Scientist: The target is a bacterial ChrR-like cupin domain-containing protein: MSRNLWRNPMTLAKRAFLIVIHIAWTMSTALGADTLSITKSDDIQWREYSGLPGVKMAVISGNPQEPRMYTIRVLFPPGVMSRPHWHPETRYVTVLKGTWWAGTGEKFDPNNTIPVPAGSFVEHPSHMVHYDGAKDEEVIVQISGIGPSATIFVNPADDPKNR

The starting design is an 81-residue minibinder: MEELERRLRRAEDLALEIGKESGFEEHARSIVEAFLERADSPEYIRYAIPILKQFAKDQAELLGVEPLTDEEYEAALEKPP

Predicted complex (target, then binder):
Amino acid sequence: MSRNLWRNPMTLAKRAFLIVIHIAWTMSTALGADTLSITKSDDIQWREYSGLPGVKMAVISGNPQEPRMYTIRVLFPPGVMSRPHWHPETRYVTVLKGTWWAGTGEKFDPNNTIPVPAGSFVEHPSHMVHYDGAKDEEVIVQISGIGPSATIFVNPADDPKNR
Amino acid sequence: MEELERRLRRAEDLALEIGKESGFEEHARSIVEAFLERADSPEYIRYAIPILKQFAKDQAELLGVEPLTDEEYEAALEKPP
Repeated sequence: MSRNLWRNPMTLAKRAFLIVIHIAWTMSTALGADTLSITKSDDIQWREYSGLPGVKMAVISGNPQEPRMYTIRVLFPPGVMSRPHWHPETRYVTVLKGTWWAGTGEKFDPNNTIPVPAGSFVEHPSHMVHYDGAKDEEVIVQISGIGPSATIFVNPADDPKNR
Repeated sequence: MEELERRLRRAEDLALEIGKESGFEEHARSIVEAFLERADSPEYIRYAIPILKQFAKDQAELLGVEPLTDEEYEAALEKPP
């Protein structure tokens, strides 16, 4: 099979076939893309986030495992904080409820955190090590990024999936 | 330690390969580079390899390509380049 299209140019039939496939693809994607999607707050399907007691997660749009934009929400009960970790993608966080306590660096220190109130926006750059969560009150954050996502801990013992 | 580092490089190469096939090479590179910054102990390398394996499997499934079985993946980690 030739890897050099200039030495083995497509025949007219092959070019016509490729044009038909391209048109079919564009028509198919256009037909599937026109629906308004509304997710009301009361309709959110919360699920347990394994490894952290009471933490819940909901997928709002997309899928964090797919190579495209996703949006999730995370609910931290009072007193629950993540341990130092990082993500391969930049994450964009909006605080929806409560005060989110944000820390950076590889040493977990709940007293070395910045209070981030509801309405605030936080950007976690790709590879930046952080830890965060709730102190006195329940916190809900919304997170968007471009997948595939992963959560990778500085200390492997802190990863609930590494038990 | 030399054996673990070789296995890590193979796991990274496999993750980059699927990223190239999918057209998401930059994203795969971001994951690999993050591990290069931190994979400085045998404990962390043993932690990193399953993560890279799961990434490669997930990417293959999303692309409709048959992912390697556990046995095939292990054999790929042992192969010289």

How does it sit?

Colleague: All structures and binding effects here are computed, not measured. The binder uses its second and third helices. On helix 2, F24 meets target P67, F35 and R38 lean on target W86, and R38 forms a salt bridge with target E106. On helix 3, Y44 and Y47 hydrogen-bond to the backbone of target F153, while F55 covers target P148.

Scientist: Does D58S+L62W+K79E compromise binding relative to the start?

Colleague: No, it's a predicted improvement and becomes the running best. On helix 3, L62 reaches only target E66, whereas the broader tryptophan spans E66, P67 and R68. Binder position 58 still grazes target Q65, and loop residue E79 gains a salt bridge with target R3. Either gain could contribute.

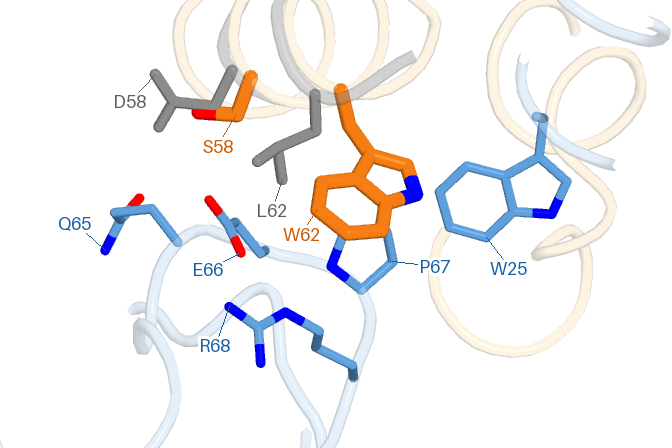
L62W+D58S near target Q65, E66, P67 and R68, with old side chains gray, new ones orange and target residues blue. Here and below, any dashes link polar atoms that lie close in one sampled model; the description keeps to bonds found in a majority of the models.

Scientist: Is binding impaired by D13E+Q59R?

Colleague: Yes, it's predicted to be impaired. Position 13, on helix 1, stays off the target. On helix 3, R59 turns glancing contacts into a hydrogen bond to target Q65's backbone and packing against P148, but binder F55 loses that proline. The exchange may be unfavorable.

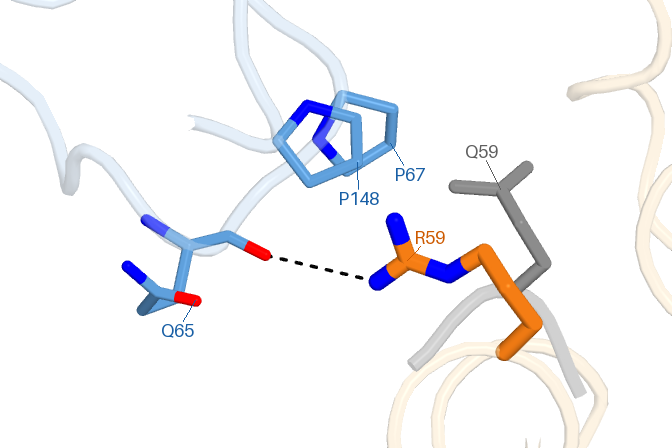
Q59R beside target Q65, P67 and P148.

Scientist: Tell me whether Q54D+Q59L affects binding.

Colleague: It seems to: modelled binding improves, and both substitutions carry forward. Where Q59 skims target P67 and P148, leucine rests against both, plausibly because it suits their nonpolar rings. Position 54, also on helix 3, has no lasting contact either way. The pose shifts, and binder S58 gains contact with target P148 as binder H27 loses its packing there.

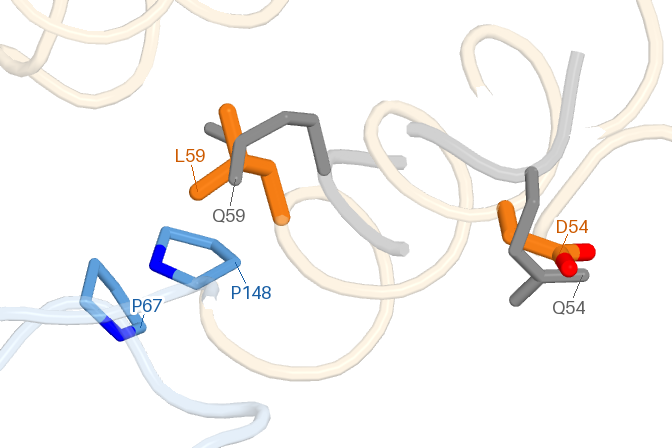
Q54D+Q59L with target P67 and P148.

Scientist: What is the expected outcome of I31L+F55Y?

Colleague: Likely improved, making this variant the running best. On helix 2, L31 keeps isoleucine's contact with target P88 and adds W86, while Y55 stays on target P148. The binder repositions, bringing its F24 against target I146 and losing some hydrogen bonds while gaining another. Broader nonpolar contact may explain the gain, though neither substitution is isolated.

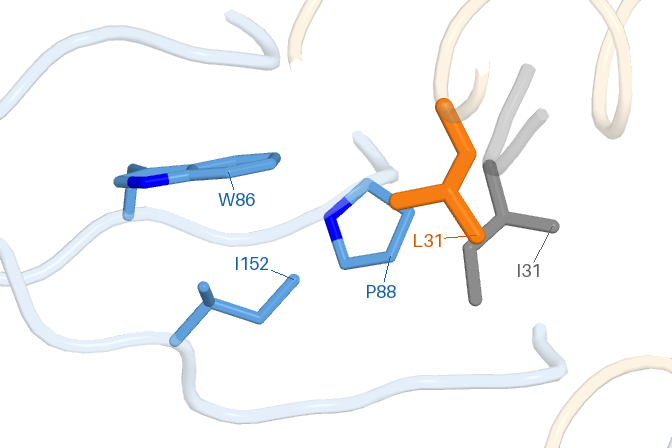
I31L among target W86, P88 and I152.

Scientist: Does R38Q+S58T compromise binding relative to the running best?

Colleague: Yes, severely, by prediction. Binder Q38 still lies against target W86 and even hydrogen-bonds to it, but the neutral amide cannot form arginine's salt bridge with target E106. T58 touches target P148 as serine does, so the lost charge is the likelier cause.

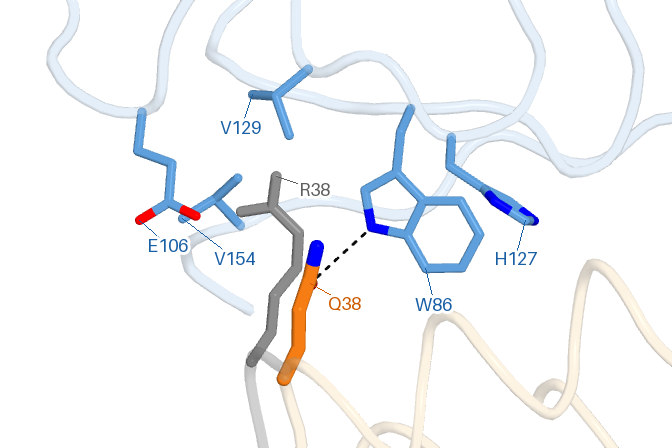
R38Q with target W86, E106 and H127.

Scientist: Is binding impaired by Y47M+L63V?

Colleague: Yes, the computed loss is large. Binder Y47 contacts target I152, F153, P156, D159 and N162, hydrogen-bonding to D159 and the F153 backbone. Methionine, lacking both ring and hydroxyl, keeps only packing with F153 and P156, and binder Y44 loses its backbone bond too. L63V, on helix 3, gives up just a faint contact with target I21, so suspicion falls on the missing tyrosine.

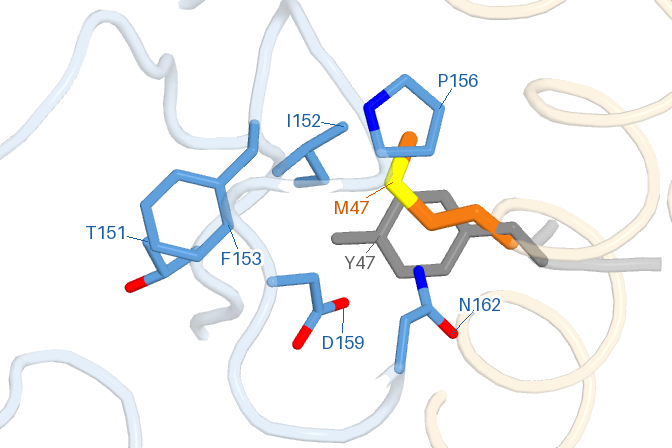
Y47M against target I152, F153, P156 and D159.

Scientist: Tell me whether L14W+Y47A affects binding.

Colleague: It seems to: predicted binding weakens sharply. The small A47 retains only target P156, and binder Y44 again loses its bond to target F153. On helix 1, position 14 trades target W6 for R15 and I19 as the pose moves, which apparently cannot offset the tyrosine's loss.

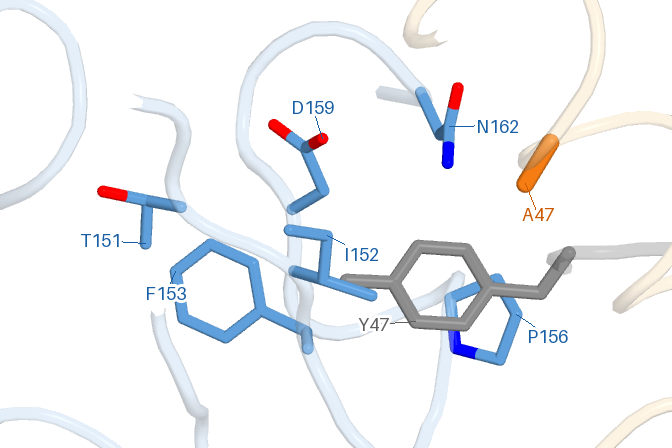
Y47A with target F153, P156, D159 and N162.

Scientist: Report the expected outcome of E17D+R38S+Y44N.

Colleague: Likely much impaired. Binder S38 loses the bridge to target E106 and hardly reaches W86. N44 loses the bond to target F153 and only brushes V154 and P156. Position 17, on helix 1, is marginal before and after, so shortening the two interface side chains probably matters more.

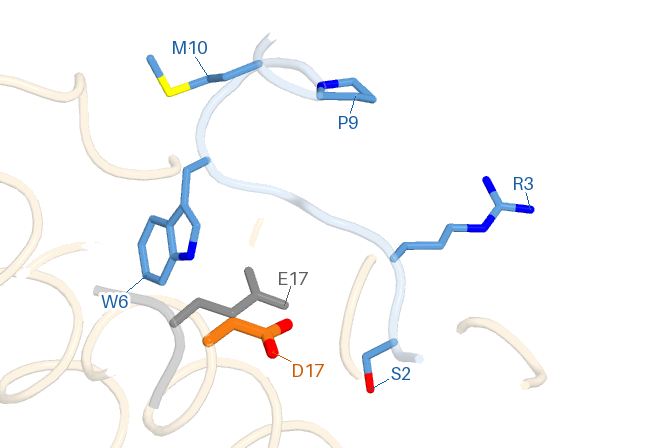
E17D near target W6 and P9.

Scientist: Does R10K+E79S compromise binding?

Colleague: No, it's predicted to match the running best, which stays unchanged. Position 10, on helix 1, has no stable contact with either side chain. Binder E79 by now only grazes target S2 and R3, so serine seems to have little to lose.

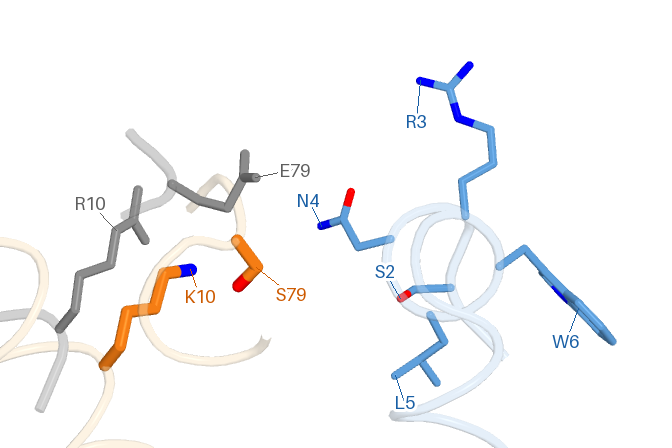
R10K+E79S with target S2, R3 and W6.

Scientist: Is binding impaired by I18V+R38K?

Colleague: No, modelled binding is preserved, though the variant isn't kept. Position 18, on helix 1, stays clear of the target. K38 holds target W86 without the E106 bridge, and in the shifted pose binder Y44 hydrogen-bonds to W86. That suggests a long, positive side chain may matter more than the particular salt bridge.

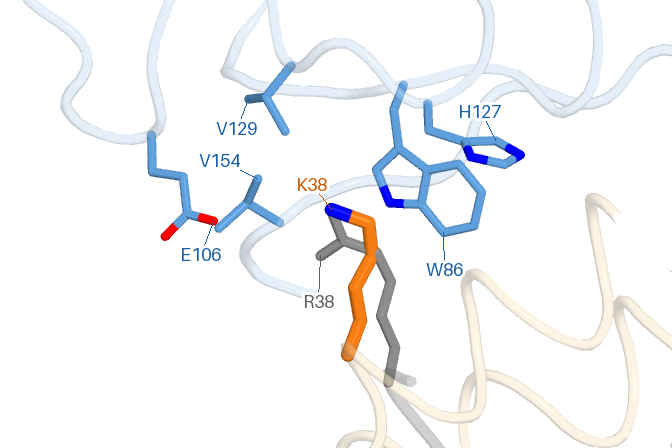
R38K beside target W86 and E106.

Scientist: Tell me whether Y44D+Y47N affects binding.

Colleague: It seems to: computed binding is far weaker. Both hydrogen bonds to target F153 disappear and the pose shifts. N47 keeps only target P156, which D44 scarcely reaches. These short polar groups can form hydrogen bonds, but presumably lack the tyrosines' reach and flat surface.

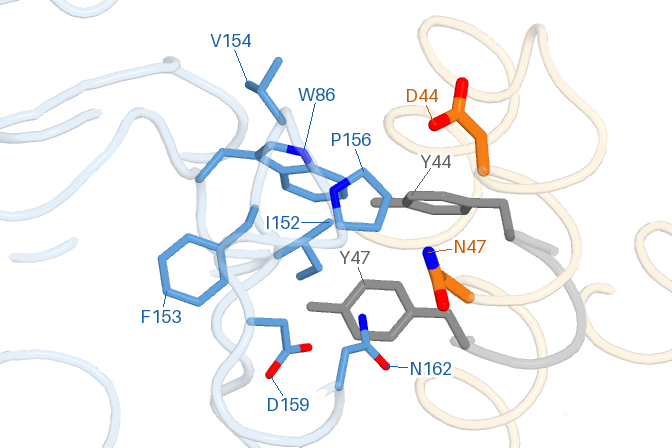
Y44D+Y47N with target F153, V154, P156 and D159.

Scientist: What outcome is expected for A28V+A48Y?

Colleague: Likely improved, and both carry forward. Neither alanine contacts the target steadily, nor does V28 on helix 2, and Y48 on helix 3 merely brushes target I152. Direct contacts don't explain the gain, but the altered pose might: binder F24 gains target P148, Y55 gains target P88, and Y44 bonds to target V154's backbone, although binder H27 and S30 lose contacts.

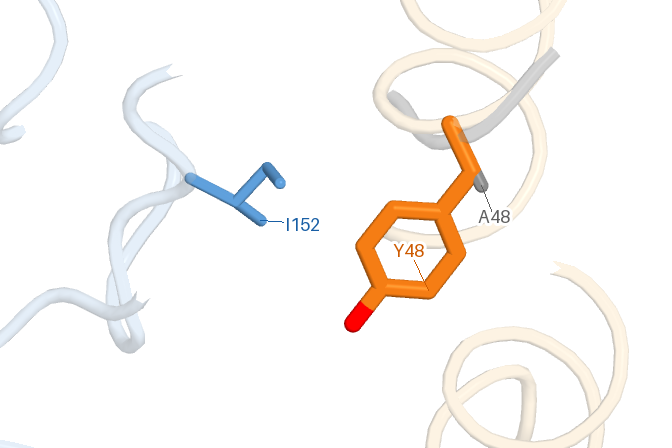
A48Y next to target I152.

Scientist: Does F35Y+R38E compromise binding relative to the running best?

Colleague: Yes, the predicted damage is large. Y35 keeps phenylalanine's contacts with target W86 and I152, but E38 loses both W86 and E106. The pose moves, and binder F24 leaves target I146 and P148. Repulsion between the two glutamates is plausible, though the added hydroxyl could contribute.

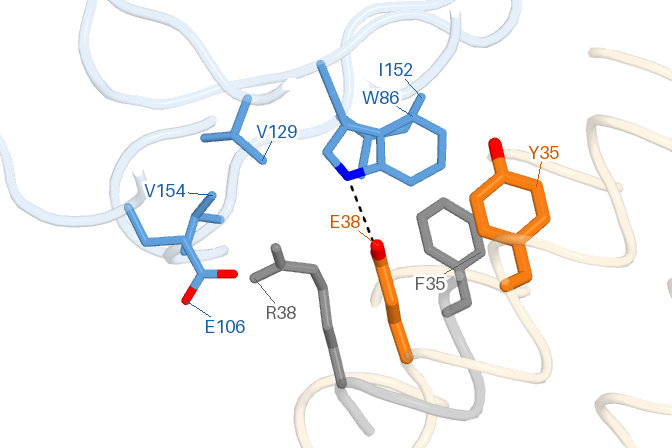
F35Y+R38E with target W86, E106 and I152.

Scientist: Is binding impaired by F24L+E43N?

Colleague: Yes, in the prediction. Binder F24 spans target P67, I146 and P148, whereas the smaller leucine reaches only P67. On helix 3, N43 keeps just a trace of glutamate's contact with target P156. Either loss of packing could be responsible.

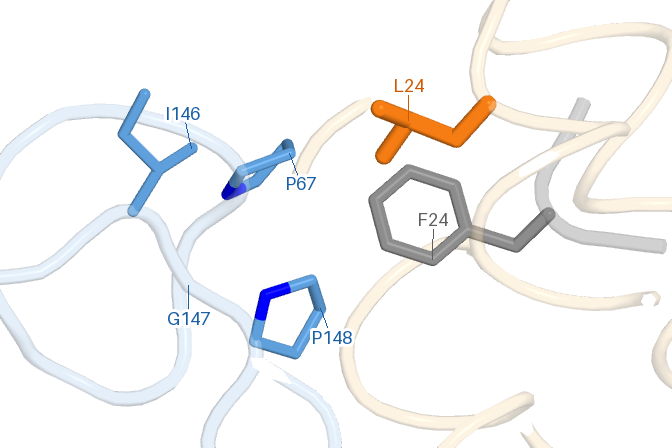
F24L among target P67, I146 and P148.

Scientist: Tell me whether D40K+E43K affects binding.

Colleague: It seems to: modelled binding weakens. Loop position 40 stays off the target and K43 still meets target P156, but binder Y44 loses its bond to target V154. Reversing two nearby charges may disturb this end of helix 3, though the contacts don't establish how.

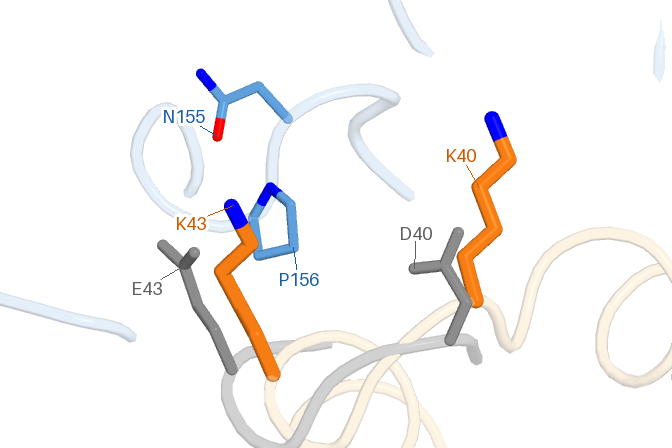
D40K+E43K near target N155 and P156.

Scientist: Report the expected outcome of F24W+Y47L.

Colleague: Likely greatly impaired. W24 keeps phenylalanine's partners and adds a hydrogen bond to target G147's backbone. L47, however, touches only target P156 and D159 and makes neither of tyrosine's hydrogen bonds, and binder R38 loses its salt bridge. Hydrophobic bulk alone appears insufficient at position 47.

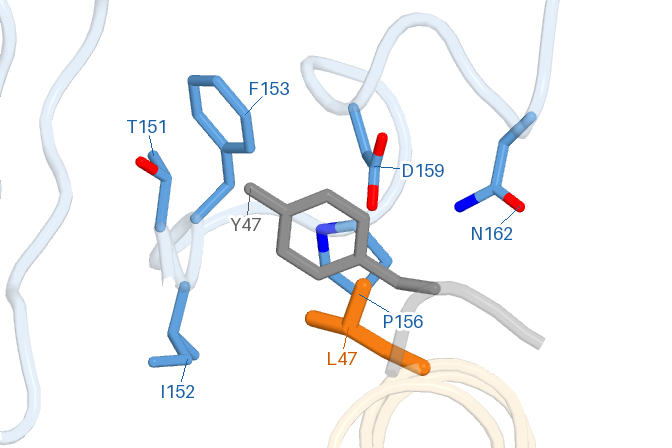
Y47L with target I152, F153, P156 and D159.

Scientist: Which design is best overall?

Colleague: The one carrying A28V+I31L+A48Y+Q54D+F55Y+D58S+Q59L+L62W+K79E: MEELERRLRRAEDLALEIGKESGFEEHVRSLVEAFLERADSPEYIRYYIPILKDYAKSLAEWLGVEPLTDEEYEAALEEPP

It's predicted to bind far better than the start, with a confidently modelled interface.

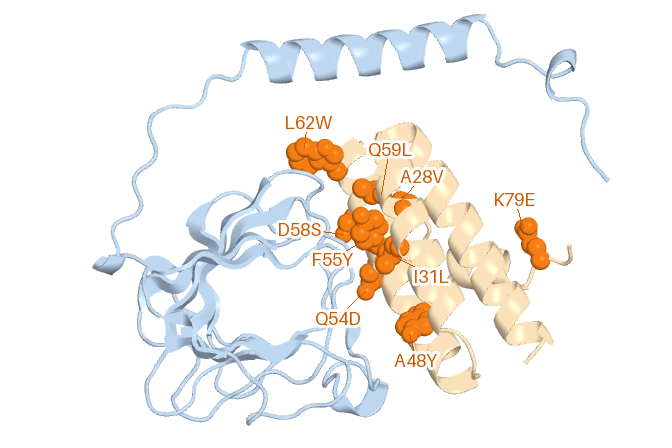
The final complex, with the target pale blue, the binder pale orange and side chains that differ from the start as orange spheres.

Scientist: So what does this target want from a binder?

Colleague: The predictions favor covering three patches, although substitutions come in groups, so individual preferences are inferences. Along target I152 to N162, they favor tyrosines at binder positions 44 and 47, combining ring packing with hydrogen bonds, flanked by E43 and I51. Around target W86, P88 and E106, they favor nonpolar L31, A34 and F35 with arginine or lysine at 38. Over target P67 and P148, they favor aromatic or nonpolar side chains: F24, Y55, L59 and W62.

They argue against replacing binder Y47, shortening Y44, or making position 38 neutral or acidic, since every such variant has far weaker predicted binding. More tentatively, they disfavor shrinking F24, putting arginine at 59, and reversing the charges at 40 and 43.